# Designing an antibody Fv against leucine-rich repeat-containing protein 8c

The surface this Fv covered on leucine-rich repeat-containing protein 8c was a patchwork of helices and loops, with prolines and other nonpolar side chains set among acidic ones. Every structure here was computed, and every statement about binding was inferred from those models rather than measured.

Target sequence: MAFSHNKIEVLPSHLFLCNKIRYLDLSYNDIRFIPPEIGVLQSLQYFSITCNKVESLPDELYFCKKLKTLKIGKNSLSVLSPKIGNLLFLSYLDVKGNHFEILPPELGDCRALKRAGLVVEDALFETLPSDVREQMKAE

Starting design: VH: QVQLVQSGAEVKKPGSSVKVSCKASGYTLALTQNHWVRQAPGQGLEWIGYIFAALDKIEYNQKFKDKATITADESTNTAYMELSSLRSEDTAVYYCARLPYYADYWGQGTLVTVSS VL: DIQMTQSPSTLSASVGDRVTITCSASSSVYEVHWYQQKPGKAPKLLIYTTKRLQSGVPARFSGSGSGTEFTLTISSLQPDDFATYYCHQDNYLPYTFGQGTKVEVK

Here is the predicted structure of the unmutated complex.
């Protein structure tokens, strides 16, 4: 499902009745809030909210255990939840262009996530513990 | 538009049980986490647990695991919490809540009084 | 379990005062939320994600902190602000609240 480059401000709750959705692209909209109902999308593998106005993510996002790609770049996020470590299949993560001061060490629990799949400012990457950084660079 | 309405106050004897209801309107309760929080008289807030009914997921604070049983009925859009083997220290106001992401929603609270 | 310890437990203040409430976590958390509660009412969110004001909350409220130390500040206390305030963490199970800070009229 792709709704990119629209002026969407609010997601309709009935979208989440389609729980077989594997691909959801909401990039380049005016979204401020992702409904917590996102957590019922148990087949979700790709989620993008790139270039929106999101200030925080619901905890329910981290119930989407099949996520491989998460694009949250160019928003207004200041904290990334340590629950990101629950996404064991995550192999691509874009957090660039937000207001993060640190990244959670639990990114090290995302064993499929390597440095090439992590889109982040270099200075922010250096806030991770050295063992996590070395793990991500190993191949 | 989102509203959580709880069942009324209960007075119970030690050793009995009570089931508190929390009916949601304005959203589908099963599609999010529904939390339970208690507040003993003159005391602070304690998190009891949550249910995410669509995922068959229930989490309890270990302190309440043998005291509270959280369930939901999707057909009536209602969450329940049953307290068993009531003792005087279980006297509290019990809240259901959809906890914050960018907004919070709380029921009005249900006073459960346990006295002989 | 992460214990959240607020200071002070009770605070007497006058309208116009600057009020500061602290919340100490027993181990690091990434963010806290602040609630206001008046007698006989459910808690009401003031600040989420450490520093973001809930819609309709006056600008005199602010939040700050990181790691184990967090602060709620009321820059100029108003009559509506006499209440009990709770910090809350939902970063790690079990979720926990501070014991509360009662702000009462001097």

Numbering runs sequentially along each chain. Binder residues carry VH or VL, and residues without a chain label belong to the target.

In the starting model, VH lay over F33, the stretch from P36 to Q42, and the region from S56 to F63. VL reached E55 and the area around P82, K83 and E106. Each candidate was made from the best design so far, called the baseline, and compared with it.

## VH Y50R and VL Y92F

Here is what VH Y50R/VL Y92F did to this binder: it sharply lowered predicted affinity. VH Y50 had only grazed F63, while VL Y92 had rested on P82 and hydrogen-bonded to E106. The candidate could not be placed reliably on the target, so its new contacts were unknown. Phenylalanine lacks the hydroxyl for that bond, and arginine would bring a charge near a nonpolar ring. Either could have been responsible.

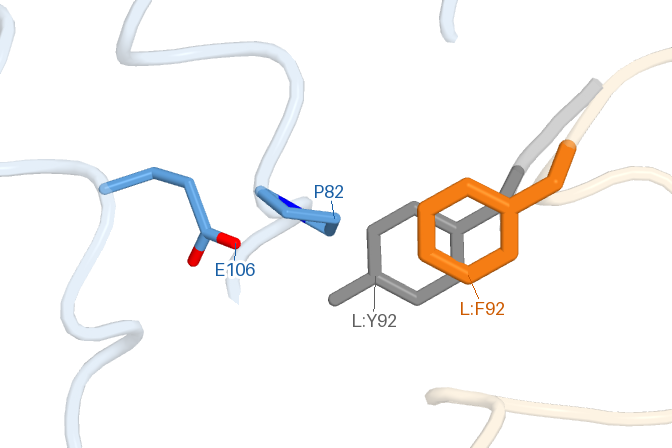
VL Y92F is shown near P82 and E106, with the old side chain gray, the new one orange and the target's residues blue. These views use one predicted model apiece and draw its polar contacts as dashes; some don't hold up in repeat predictions, and the text doesn't count them.

## VH Y102P

For the VH Y102P candidate, predicted affinity fell relative to the baseline. The tyrosine had packed against F33, and the proline did too. Proline offers less surface and restricts the backbone, which may have been costly in this CDR-H3, but the contacts alone did not explain the decline.

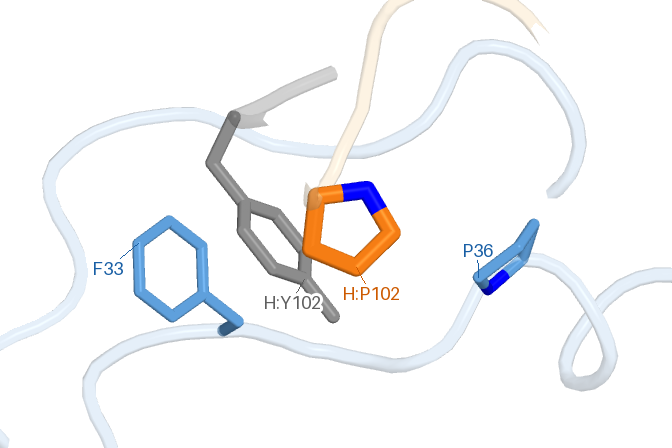
VH Y102P is shown with target F33 and P36.

## VH Y102F and VL Y30F

VH Y102F/VL Y30F, when placed in the baseline, shifted modelled binding very unfavorably. VH Y102 had leaned on F33, and VL Y30 had covered P82, I102 and P104 while hydrogen-bonding to E106. Each replacement removed only a hydroxyl, yet no dependable pose emerged. Losing the bond to E106 was a plausible cause, although the pairing left that unproven.

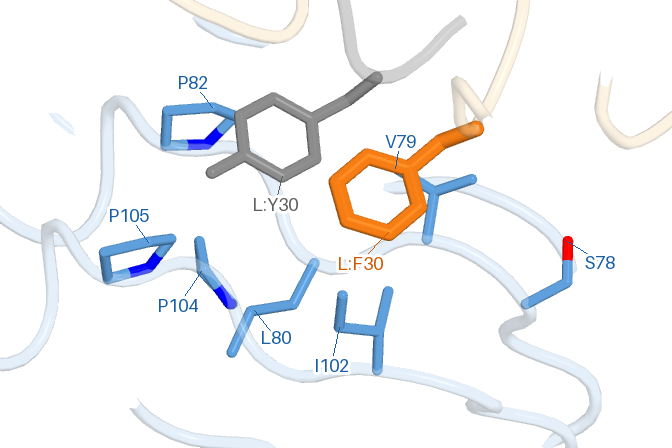
VL Y30F is shown among target residues including V79, P82, I102 and P104.

## VL D90N

What VL D90N did to predicted binding was weaken it greatly. This CDR-L3 aspartate had sat near the like-charged D59, with its backbone hydrogen-bonded to K83. A neutral amide should relieve such repulsion, but the candidate's position on the target became uncertain. The earlier contacts did not account for this, and removing the charge was evidently not enough.

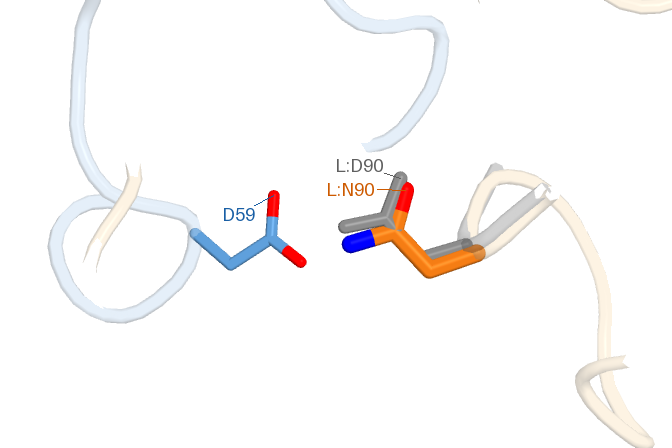
VL D90N is shown beside target D59, with the candidate laid onto the earlier design's pose.

## VH Q33I and VH P100A

VH Q33I/P100A, applied to this binder, yielded a tighter binder in the model. VH Q33, in CDR-H1, had packed against E60. The isoleucine kept that contact, extended to F63 and hydrogen-bonded to E60 through its backbone. VH position 100 made no lasting contact as either proline or alanine, and the salt bridge from VH R98 to E37 disappeared.

A branched hydrocarbon suits the face of a phenylalanine, but freeing CDR-H3 from a proline might also have helped. Both replacements entered the baseline, with the credit undivided.

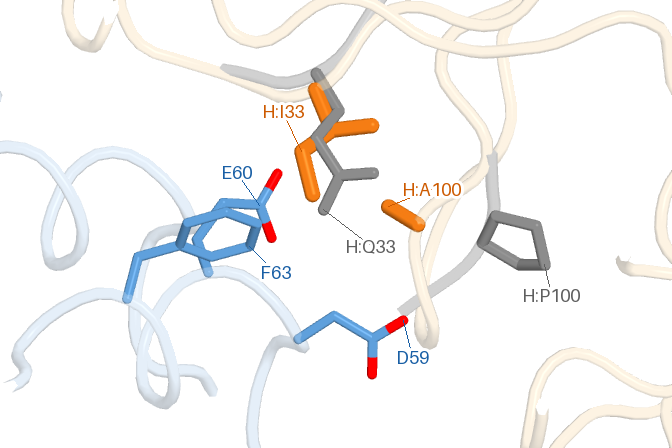
VH Q33I/P100A is shown with target D59, E60 and F63.

## VL D90E and VL Y95R

The predicted interaction made by the VL D90E/Y95R candidate lost much strength against the baseline. VL D90 had been close to D59, and both it and VL Y95 had hydrogen-bonded to K83. No trustworthy complex was obtained. Glutamate keeps the negative charge on a longer arm, while arginine could put a positive charge near K83, so either might have disturbed this mixed patch.

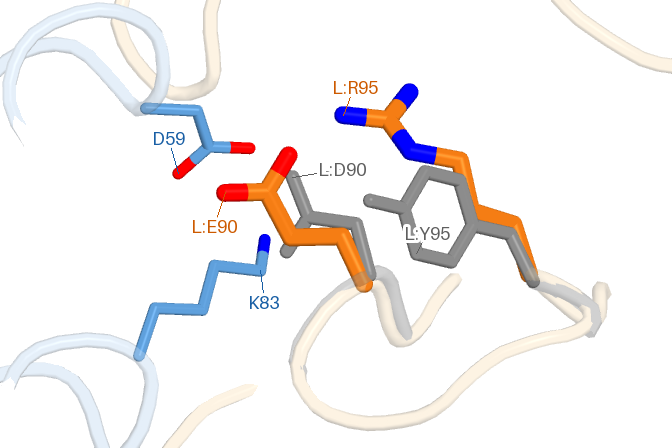
VL D90E/Y95R is shown near target D59 and K83, with the candidate laid onto the earlier design's pose.

## VH A103H

Here is what VH A103H did: it raised predicted affinity by a large margin. Neither the alanine nor the histidine touched the target consistently, so direct contacts offered no explanation. The larger side chain may have supported the shape of CDR-H3 or its fit against VL. The replacement was carried forward.

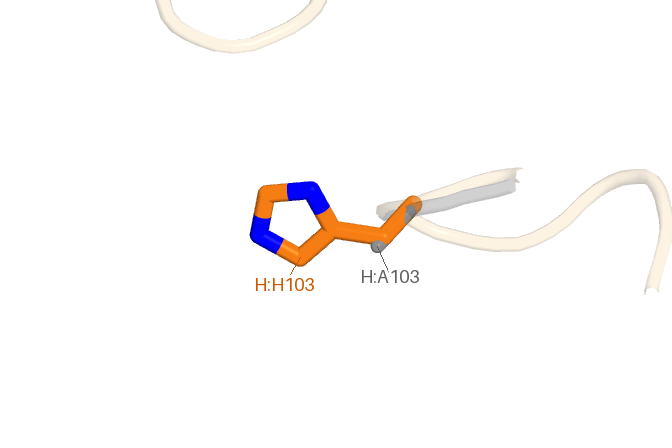
VH A103H is shown with no target residue close enough to be drawn.

## VH L55F and VH Y101L

For the VH L55F/Y101L candidate, computed affinity dropped far below the baseline's. VH L55 had nestled against Q42 and F63. VH Y101 had lain along S56, L57 and P58, hydrogen-bonding to the backbones of I34 and S56. The model found no convincing placement for the candidate. Leucine cannot form tyrosine's side-chain hydrogen bonds, and phenylalanine might have crowded F63, but the two effects could not be separated.

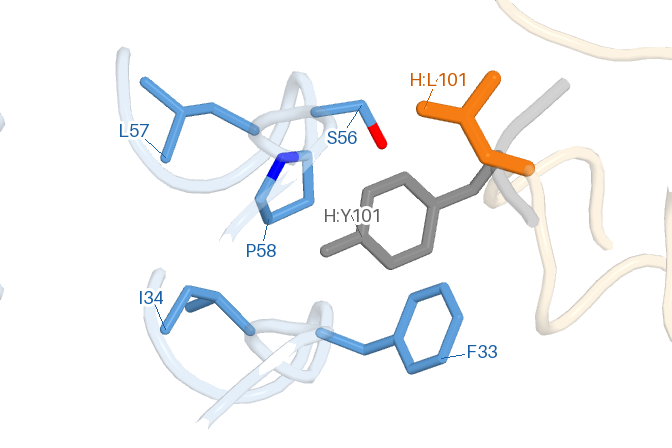
VH Y101L is shown with target F33, I34, S56, L57 and P58.

## VH L55N and VH Y101Q

VH L55N/Y101Q, placed in the baseline, shifted predicted binding strongly for the worse. Like the leucine, VH N55 touched F63, and it now hydrogen-bonded to Q42 and the backbone of G39. VH Q101 merely brushed S56 and L57, without the tyrosine's hydrogen bonds or its contact with P58. VH T32 also came away from E37.

Both candidates lacking VH Y101 had fared badly, which suggested that its ring mattered, though both had also changed VH L55.

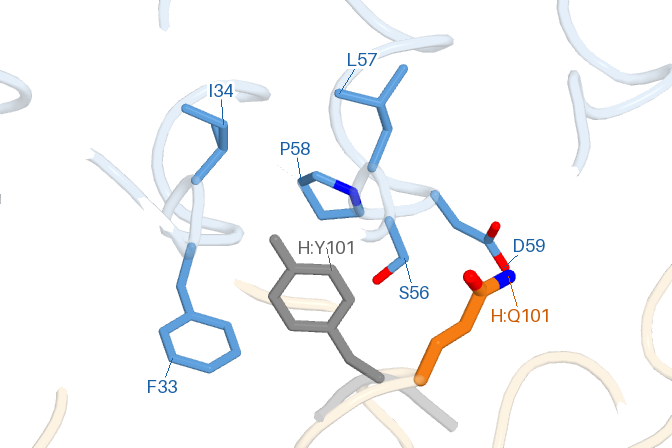
VH Y101Q is shown with target F33, I34 and S56 through D59.

## VL Y30R

What VL Y30R did to modelled binding was weaken it severely. The tyrosine had spanned P82, I102 and P104, whereas the arginine reached only S81 and P82. The damage spread: VL E31 left V79, VL R52 lost its bond to the backbone of S76, and VL Y92 left P82. A flexible, charged side chain was probably a poor substitute for a flat ring on this nonpolar patch, even with acidic E106 nearby.

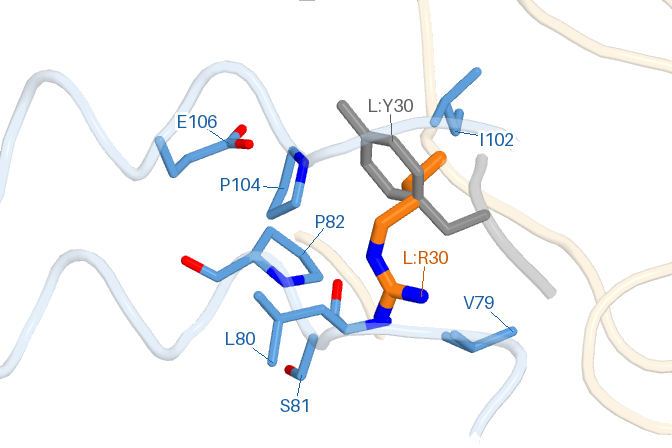
VL Y30R is shown with target residues including S81, P82, I102, P104 and E106.

## VH F52I and VH L55I

VH F52I/L55I yielded a much looser predicted binder. In CDR-H2, VH F52 had covered G39, V40, E60 and F63, with VH L55 alongside on Q42 and F63. The candidate had no reliable pose. Both replacements were still hydrophobic, so shape was the likelier problem: isoleucine branches close to the backbone and lacks the breadth of an aromatic ring.

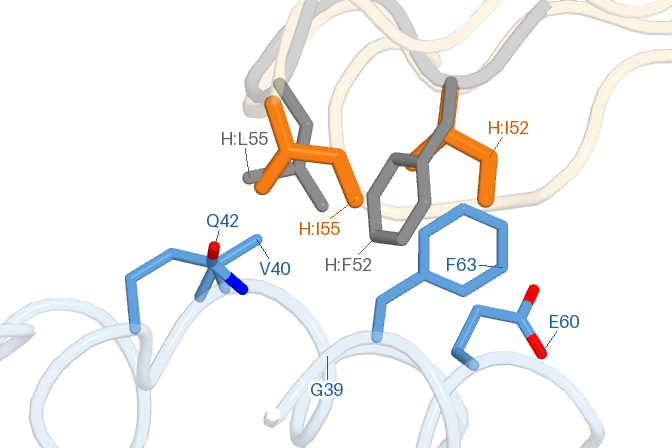
VH F52I/L55I is shown with target G39, V40, Q42, E60 and F63, with the candidate laid onto the earlier design's pose.

## VH Y102P and VL D90S

The modelled interaction made by the VH Y102P/VL D90S candidate gained strength over the baseline, and both replacements were kept. VL S90 retained the backbone bond to K83 without placing a negative charge beside D59. VH P102 stayed on F33, where VH H103 joined it, and VH A100 met P36. VH Y101 gave up its bond to I34 and its packing on S56 and L57, but gained a bond from its own backbone to S56.

The proline had hurt when tried alone, so either the serine outweighed it or the intervening replacements had changed its setting. Since VL D90N had also removed the charge, any benefit from serine probably depended on its small size or the altered baseline as well.

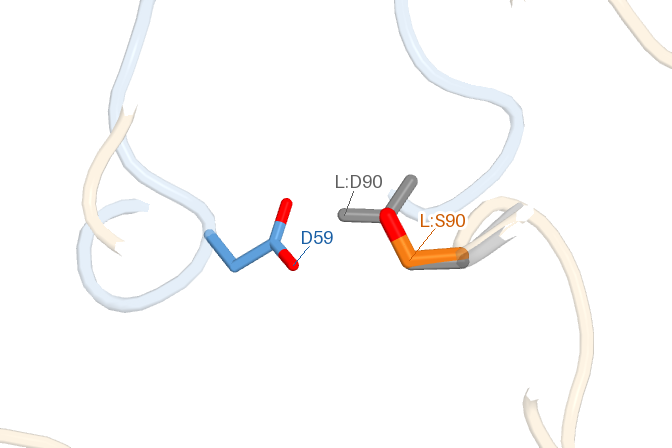
VL D90S is shown next to target D59.

## VH L31I and VL Y95R

Here is what VH L31I/VL Y95R did: it lowered predicted affinity. VH I31 touched E37 and V40 just as the leucine had. VL R95 exchanged the tyrosine's packing on K83 for a salt bridge with D59. Exposed charge pairs often gain little because both partners must shed water, so this may have been a poor trade, though the isoleucine could also have contributed.

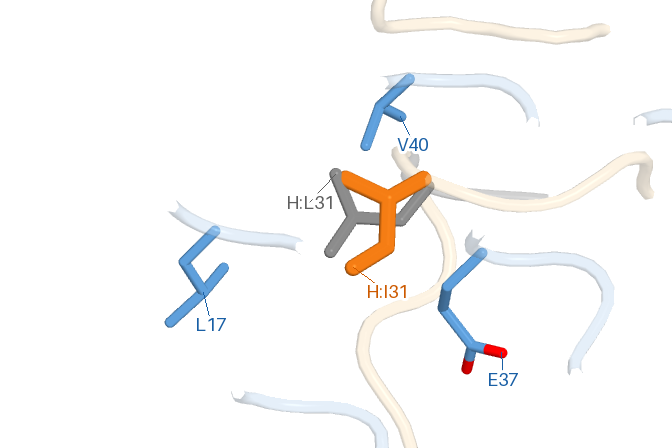
VH L31I is shown with target L17, E37 and V40.

## VH R98V

For the VH R98V candidate, expected affinity fell below the baseline's. By then the arginine only skimmed P36 and E37, and the valine made no sustained contact. VH T32 gained a hydrogen bond to E60 but lost its packing on E37. Even without its original salt bridge, the arginine may have complemented the acidic surface or braced the neighboring loops.

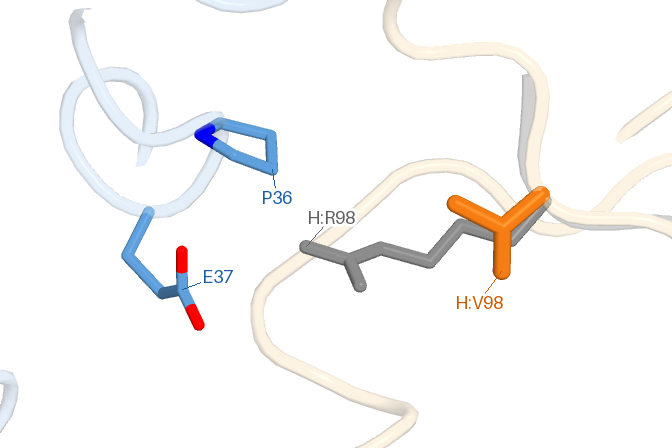
VH R98V is shown with target P36 and E37.

## VH P102W and VL N91R

VH P102W/VL N91R shifted predicted binding heavily in the unfavorable direction. Where the proline had touched F33, the tryptophan spread over F33 through P36 and reached P58. VL R91 left the asparagine's place on P82, packed against and hydrogen-bonded to S81, and formed a salt bridge with D59. VH Y101 regained packing on S56 and L57, and VL Y30 bonded to E106 again.

However, VH L31 lost E37, VH Y50 lost F63, and VH Y101 lost its backbone bond to S56. The bulky newcomers may have pushed the Fv out of its best fit, a reminder that added contacts need not improve a design.

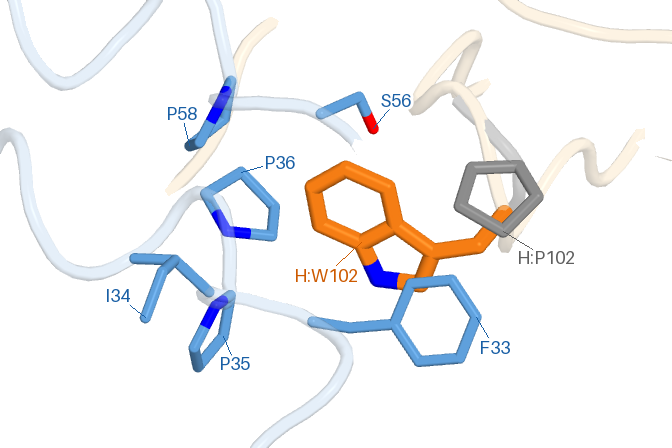
VH P102W is shown with target F33, I34, P35, P36, S56 and P58.

## The resulting design

The best design overall carried VH Q33I/P100A/Y102P/A103H and VL D90S. It was predicted to bind far better than the start, with a confidently modelled interface.

Final design: VH: QVQLVQSGAEVKKPGSSVKVSCKASGYTLALTINHWVRQAPGQGLEWIGYIFAALDKIEYNQKFKDKATITADESTNTAYMELSSLRSEDTAVYYCARLAYPHDYWGQGTLVTVSS VL: DIQMTQSPSTLSASVGDRVTITCSASSSVYEVHWYQQKPGKAPKLLIYTTKRLQSGVPARFSGSGSGTEFTLTISSLQPDDFATYYCHQSNYLPYTFGQGTKVEVK

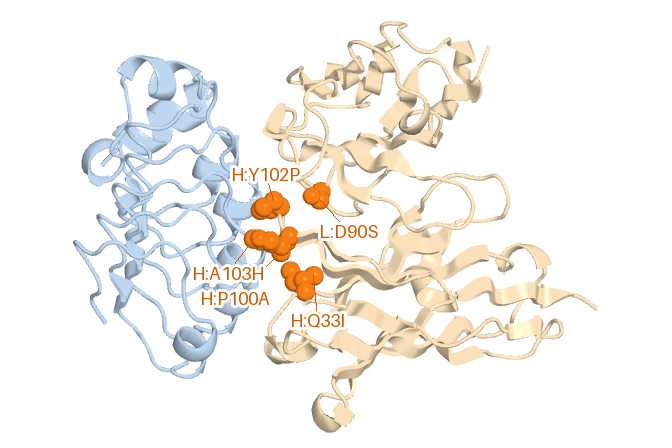
The whole final complex is shown with the target pale blue, the binder pale orange and the side chains that differ from the start as orange spheres.

## What this target wants from a binder

The predictions favored well-fitted nonpolar cover for F63 and its neighbors, supplied by isoleucine at VH 33, aromatic rings at VH 50 and 52, and leucine at VH 55. Around P82, they favored tyrosines: VL Y30 reaching I102 and P104, VL Y92 bonding to E106, and VL Y95 resting on K83. Apart from VL Y30, these preferences came from paired replacements and were less certain individually.

In CDR-H3, the models favored keeping VH R98 and VH Y101, with histidine at VH 103 giving the clearest gain from a single replacement. Proline at VH 102 and a small, neutral serine at VL 90 were favored together on that background. VL R52 paired with E55 in both the starting and final designs, but was never varied.

The predictions argued against removing the hydroxyls near E106, trading interface rings for aliphatic or flexible side chains, and crowding CDR-H3. Although the surface was acidic, every candidate that introduced an arginine was predicted to bind worse, even when it formed a salt bridge with D59.